The target was filamentous hemagglutinin, possibly a single domain of it: MPKIHVMSVIGSAVPAPLRADGLLACWYVVSDGVAVGGPFTSRAAAQLTASRETHRTAQHSTQH

The starting design was an 88-residue minibinder: SLEDLSAEELLDRIAELAVEYVAQPEPSPEIEQALAELFDALGEKISDADQSGFKLEVAAIMKRYQGDPEKARRALDELVERYKRLIA

Here is the predicted structure of the unmutated complex.
């Protein structure tokens, strides 16, 4: 089962469009080391997306 | 491991690294990565709103006081004390 989790980003790794808007931190949803959602401007938004991805993956893994 | 640290210990560790970050002559990607790992561990211990607020305030302090670790330390001490009361 892939590991889906929320990842923090701070500082110079924040994408330039967000930094231009004054946002100095962001969050991504990561699956097995690959960003599948984001950047988000709140942890709550990232966590909602991560929960959705976890449920989608669990439905794919259901067997008969 | 980071999972074994309390929320209060994680707040203290983040502040320590943030001071080290601003003390560097240039932004350090290595310290940014270490901070990100501490914030992720913190996110498992406190609410999403509290982690988001703390992270954004730390980021603002790091930007405002880049090159001035003494002022950064004072701002971070006040911030950490506030969040320790908030999450108590």
């Amino acid at each position: 089962m892939p590991k889906i989790h929320v990842m923090s980003v701070i500082g110079s790794a924040v994408p330039a469009p967000l930094r231009a808007d004054g946002l100095l931190a962001c969050w991504y949803v990561v699956s097995d080391g690959v960003a599948v959602g984001g950047p988000f401007t709140s942890r709550a938004a990232a966590q909602l997306t991560a929960s959705r991805e976890t449920h989608r993956t669990a439905q794919h893994s259901t067997q008969h | 491991s980071l999972e074994d640290l309390s929320a209060e210990e994680l707040l203290d560790r983040i502040a320590e690294l943030a001071v080290e970050y601003v003390a560097q002559p240039e932004p350090s990607p290595e310290i940014e990565q270490a901070l990100a790992e501490l914030f992720d561990a913190l996110g498992e211990k406190i609410s999403d709103a509290d982690q988001s607020g703390f992270k954004l305030e730390v980021a603002a302090i790091m930007k405002r006081y880049q090159g001035d670790p003494e002022k950064a330390r004072r701002a971070l001490d006040e911030l950490v004390e506030r969040y320790k009361r908030l999450i108590a």

The target site centred on strand residues Val6 to Ile10 and Ala25 to Trp27. Around them lay loops carrying Gly11 to Ala13, Leu23 and Leu24, and a helix carrying Arg43, Ala44 and Gln47. The binder met this surface with its second and third helices.

All structures and effects described here were computed, from an assessment of each predicted interface, and none was measured. Each variant was an edit of the baseline, the best binder so far, and was compared with it.

The first edit changed lysine 55 to methionine in the third helix. The lysine lay against target Ser8, Ala25 and Trp27 and hydrogen-bonded to Ser8 and the backbone of Val9 and Cys26. The edit was predicted to stabilize the complex greatly and entered the baseline. Met55 gave up the hydrogen bonds but nestled among target Ser8, Val9, Ile10, Ala25 and Trp27, while binder Ala36 and Phe39 loosened from target Ser8 and Ile10, respectively. This largely nonpolar patch probably suited a flexible hydrophobic chain better than a charge that was costly to bury.

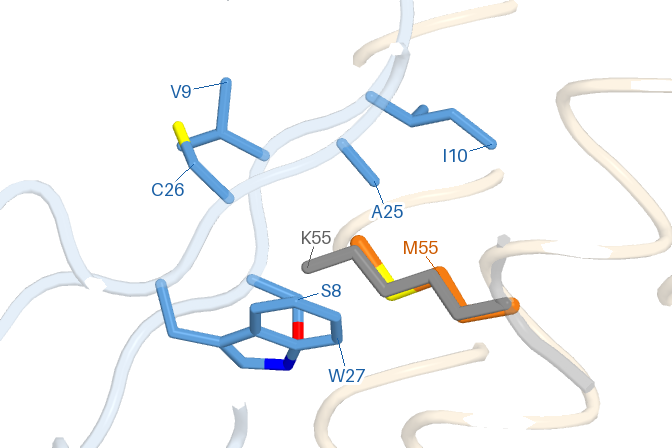
Lysine 55 (gray) to methionine (orange), with target Ser8, Val9, Ile10, Ala25, Cys26 and Trp27 (blue). Each close-up shows one of several predicted models, with close polar atoms joined by dashes; the text goes by what most predictions agree on, which may be fewer bonds.

In the second helix, glutamate 32 was changed to lysine. The glutamate touched target Gly11 and hydrogen-bonded to the side chain and backbone of Ser12. Strong destabilization was predicted. Lys32 only grazed target Ser12, likely because an ammonium group cannot replace a carboxylate as a hydrogen-bond acceptor.

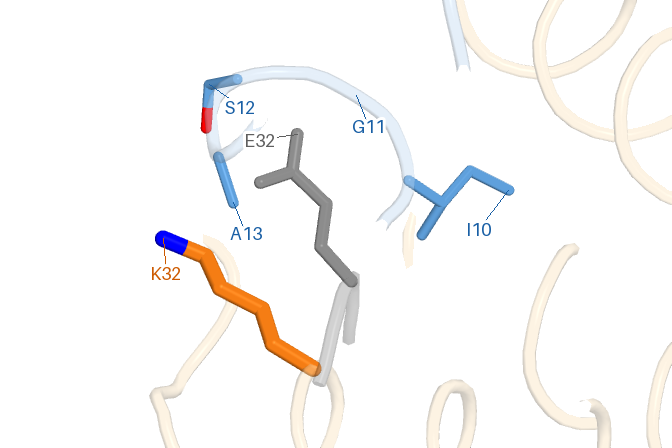
Glutamate 32 to lysine, with target Ile10 to Ala13.

The edit of glutamine 51 to tryptophan replaced a third-helix residue that hydrogen-bonded to target Ser8 and Trp27 and leaned on Arg43. It was predicted to destabilize the complex severely. The variant could not be placed reliably, so its contacts were unknown; the indole may have been too bulky for this polar position.

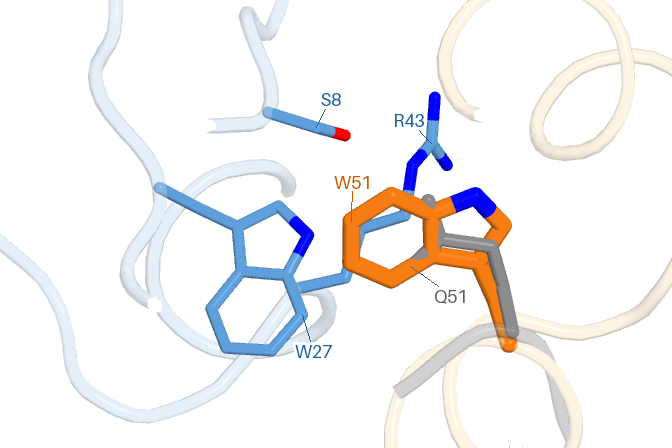
Glutamine 51 to tryptophan, laid onto the earlier pose, with target Ser8, Trp27 and Arg43.

A turn away, aspartate 48 was changed to tryptophan. The aspartate formed a salt bridge with target Arg43 and touched Ala44 and Gln47. The predicted complex was much less stable. Trp48 kept those neighbours and reached target Leu48, but the salt bridge disappeared, as did the hydrogen bond from binder Gly43 to target Arg43. Added surface apparently could not repay these losses.

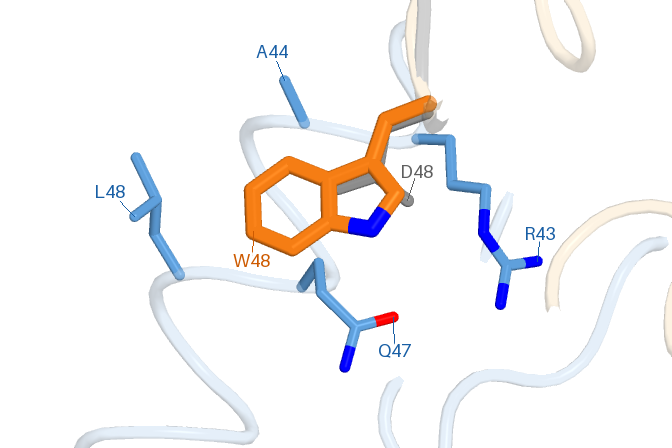
Aspartate 48 to tryptophan, with target Arg43, Ala44, Gln47 and Leu48.

Next came serine 52 to phenylalanine, also in the third helix. The serine rested on target Trp27 and hydrogen-bonded to the backbone of Arg43. A large loss of stability was predicted. No dependable arrangement emerged, perhaps because the ring found no room and offered no hydroxyl.

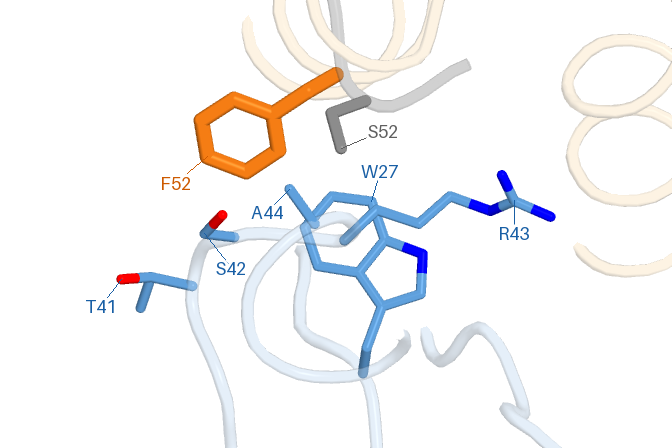
Serine 52 to phenylalanine, with target Trp27 and Thr41 to Ala44.

Changing serine 52 to valine put a smaller hydrophobic group at the same position beside target Trp27 and Arg43. This was predicted to destabilize the complex greatly, and the binder's placement was again uncertain. Even modest branching, or the loss of the hydroxyl, seemed costly.

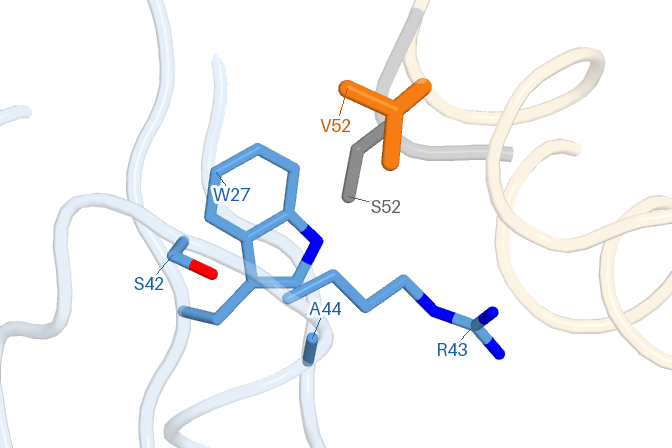
Serine 52 to valine, with target Trp27 and Ser42 to Ala44.

Another variant changed aspartate 48 to tyrosine, replacing a charged partner of target Arg43. The prediction was a sharp drop in stability. Tyr48 still touched target Arg43, Ala44 and Gln47, and this time binder Gly43 kept its hydrogen bond. The missing salt bridge was thus the likely fault shared by both aromatic replacements.

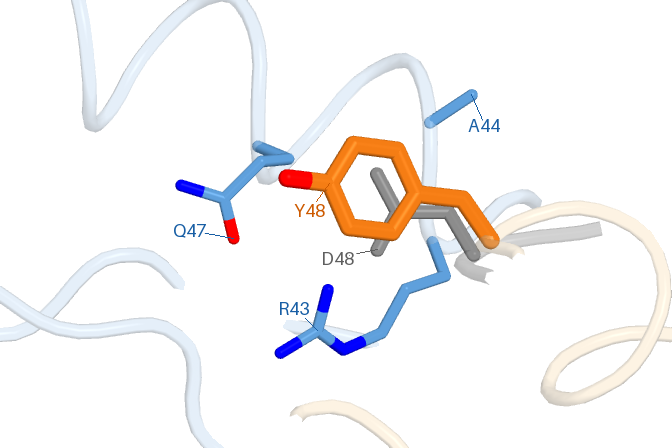
Aspartate 48 to tyrosine, with target Arg43, Ala44 and Gln47.

Further along the third helix, alanine 59, which touched target Ile10 and Leu24, was changed to methionine. Predicted stability was essentially unchanged, and the edit was not kept. Met59 retained both partners, and binder Glu32, Leu35 and Phe39 gained contact with target Ile10. However, binder Met62 lost target Ile10 and binder Met55 lost target Val9 and Ala25, suggesting that packing was merely redistributed.

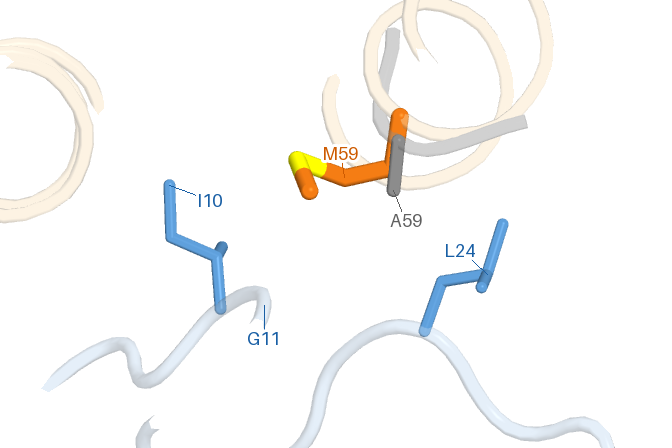
Alanine 59 to methionine, with target Ile10, Gly11 and Leu24.

The edit of lysine 63 to phenylalanine altered a third-helix residue lying against target Leu24. It was predicted neither to stabilize nor to destabilize the complex appreciably, so the baseline stood. Phe63 touched target Gly11 as well as Leu24, but this loop contact was perhaps too peripheral to matter.

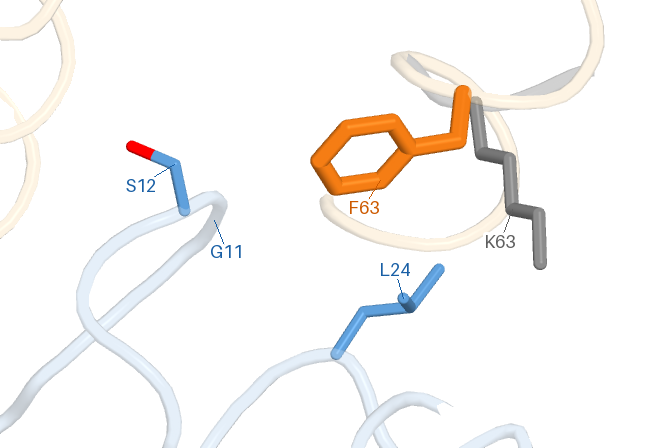
Lysine 63 to phenylalanine, with target Gly11, Ser12 and Leu24.

Serine 52, the neighbour of target Trp27 and the Arg43 backbone, was then changed to aspartate. The edit was predicted to destabilize the complex. Asp52 preserved the serine's contacts, hydrogen bond included, but binder Gly43 lost its bond to target Arg43. Polarity probably made aspartate less damaging than valine or phenylalanine, although its size or charge may have disturbed the fit.

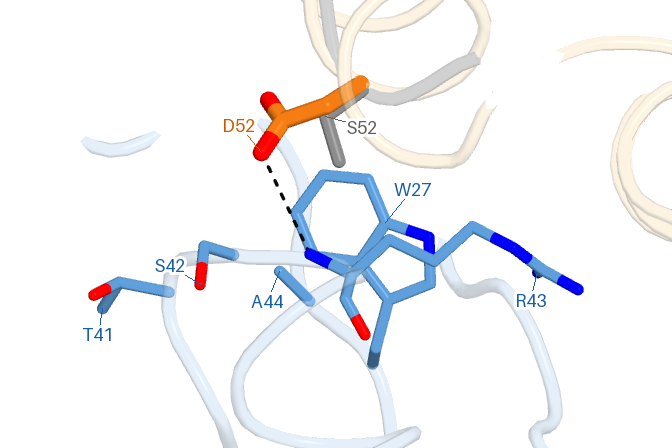
Serine 52 to aspartate, with target Trp27 and Thr41 to Ala44.

Changing glutamate 32 to valine replaced the side chain that engaged target Gly11 and Ser12. Predicted stability fell. Val32 touched target Ala13 instead, and binder Tyr21 formed a hydrogen bond to the target's Ser12 backbone, which may have partly compensated for the lost carboxylate.

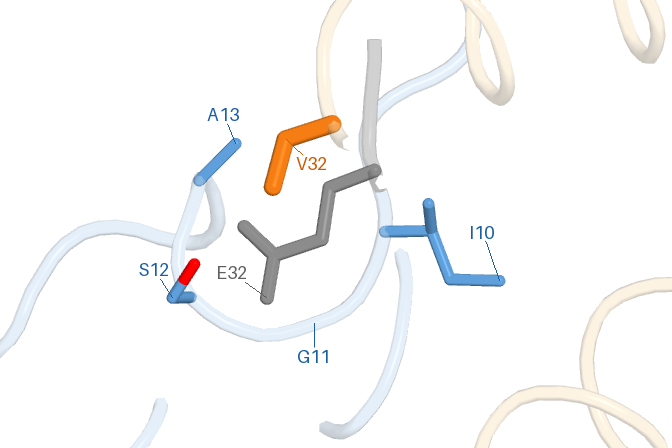
Glutamate 32 to valine, with target Ile10 to Ala13.

The edit of glutamate 32 to glutamine exchanged the carboxylate bonded to target Ser12 for a similarly sized amide. The complex was predicted to be far less stable. Gln32 bonded to the target's Ser12 side chain but lost its backbone and Gly11. The carboxylate itself therefore seemed important, although the contacts did not fully explain why glutamine fared worse than valine.

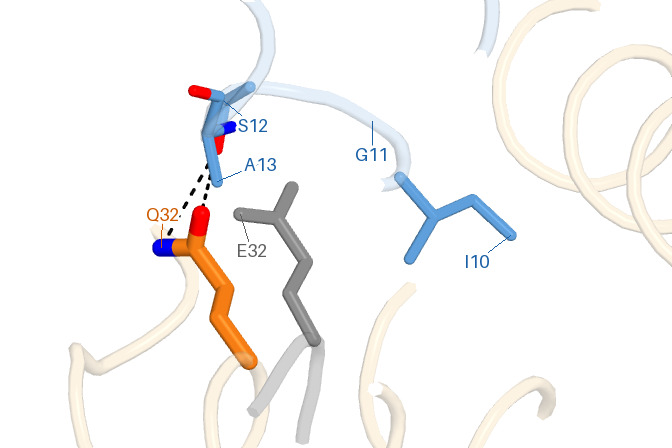
Glutamate 32 to glutamine, with target Ile10 to Ala13.

In the second helix, glycine 43, whose backbone hydrogen-bonded to target Arg43, was changed to glutamine. Severe destabilization was predicted. The variant had no well-defined position on the target, possibly because a side chain obstructed the close approach that glycine allowed.

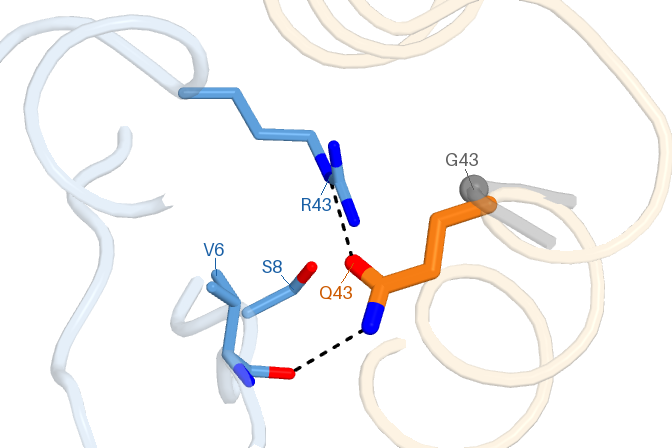
Glycine 43 to glutamine, with target Val6, Ser8 and Arg43.

Changing glycine 43 to tryptophan placed a ring at that same backbone contact with target Arg43. It was predicted to destabilize the complex greatly. Trp43 hydrogen-bonded to target Ser8 and lay against the arginine, which gained a bond from binder Gln51. Yet the backbone bond vanished, along with the arginine's salt bridge to binder Glu44 and its packing with binder Asp48. Bulk had probably upset this polar network.

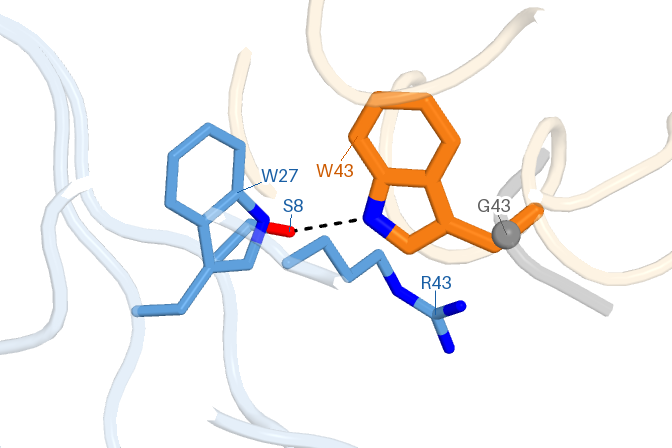
Glycine 43 to tryptophan, with target Ser8, Trp27 and Arg43.

In the third helix, leucine 56, which rested on target Ala25 and Trp27, was changed to phenylalanine. This variant was predicted to stabilize the complex and became the baseline, carrying Met55 with it. Phe56 kept both contacts and reached target Leu23, probably covering the nonpolar patch more fully. Binder Phe39 also regained target Ile10, though it had done so in several destabilized variants too.

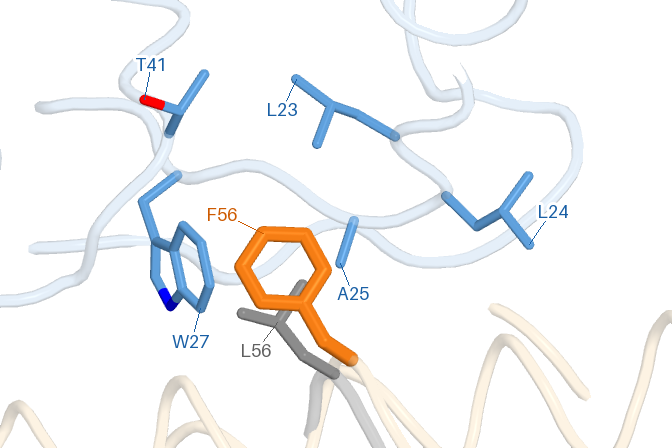
Leucine 56 to phenylalanine, with target Leu23, Leu24, Ala25, Trp27 and Thr41.

Next came glutamine 33 to alanine, at a second-helix position without persistent target contact. Predicted stability stayed about level, and the glutamine was retained. Ala33 likewise found no lasting partner, consistent with a position outside the interface.

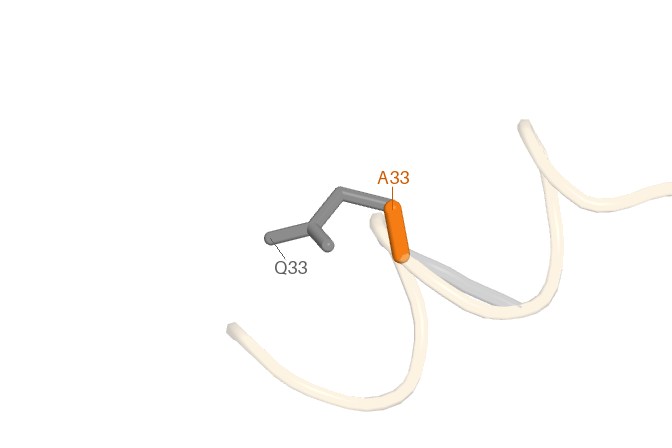
Glutamine 33 to alanine, with no target residue near enough to draw.

Alanine 36, which only brushed target Ser8 from the second helix, was changed to glycine. The predicted effect was neutral, and the baseline stood. Gly36 remained at the fringe of target Ser8 while binder Leu35 gained target Ile10, so the methyl group apparently contributed little.

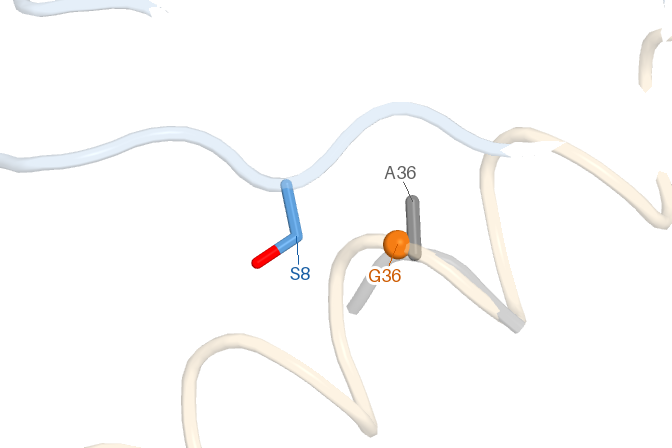
Alanine 36 to glycine, with target Ser8.

The edit of glutamine 51 to tryptophan recurred on the Phe56 baseline, where the glutamine still bonded to target Ser8 and Trp27 and touched Arg43. Strong destabilization was again predicted. No trustworthy placement resulted, reinforcing the inference that this position needed the slimmer amide.

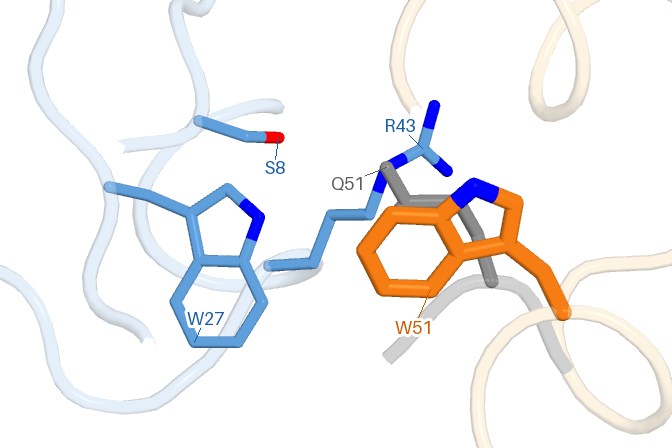
Glutamine 51 to tryptophan, with target Ser8, Trp27 and Arg43.

In the second helix, aspartate 40 was changed to asparagine. The aspartate touched target Met7 and hydrogen-bonded to the side chain and backbone of Ser8. The edit was predicted to destabilize the complex. Asn40 kept the hydrogen bonds but lost target Met7, and its neutral amide was probably a weaker acceptor than the carboxylate.

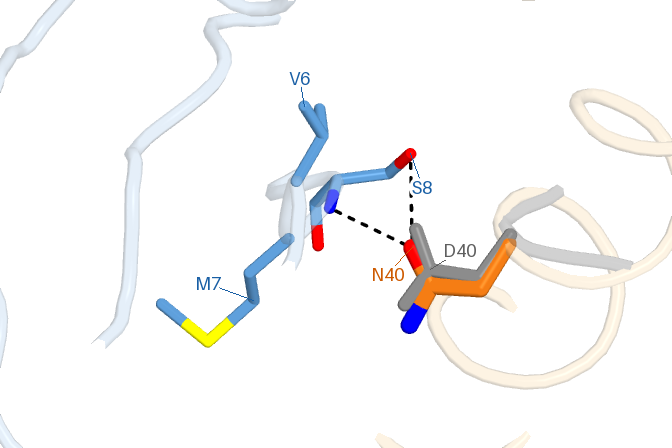
Aspartate 40 to asparagine, with target Val6, Met7 and Ser8.

The best design combined lysine 55 to methionine with leucine 56 to phenylalanine. Its interface was modelled with confidence, and its complex was predicted to be far more stable than the starting one.

Its sequence was: SLEDLSAEELLDRIAELAVEYVAQPEPSPEIEQALAELFDALGEKISDADQSGFMFEVAAIMKRYQGDPEKARRALDELVERYKRLIA

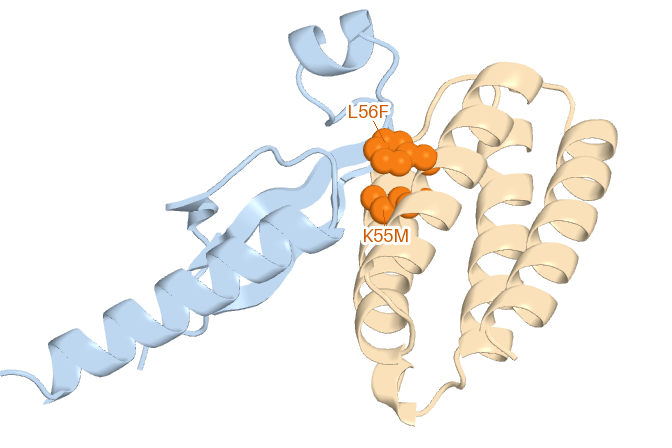
The final complex, with the target pale blue, the binder pale orange, and binder Met55 and Phe56 as orange spheres.

Overall, the predictions favored a hydrophobic centre surrounded by closely fitted polar contacts. At the centre, they preferred methionine at binder position 55, against target Ile10, Ala25 and Trp27, and phenylalanine at 56, extending to target Leu23. Around it, they favored binder carboxylates at 32, 40 and 48, facing target Ser12, Ser8 and Arg43 respectively. They also favored a hydrogen-bonding glutamine at 51, a small polar serine at 52 and glycine at 43. The edits tried at binder positions 33, 36, 59 and 63 made little difference. The predictions argued against burying lysine at 55, replacing those carboxylates (even with matching amides at 32 and 40), and adding bulk at 43, 51 or 52.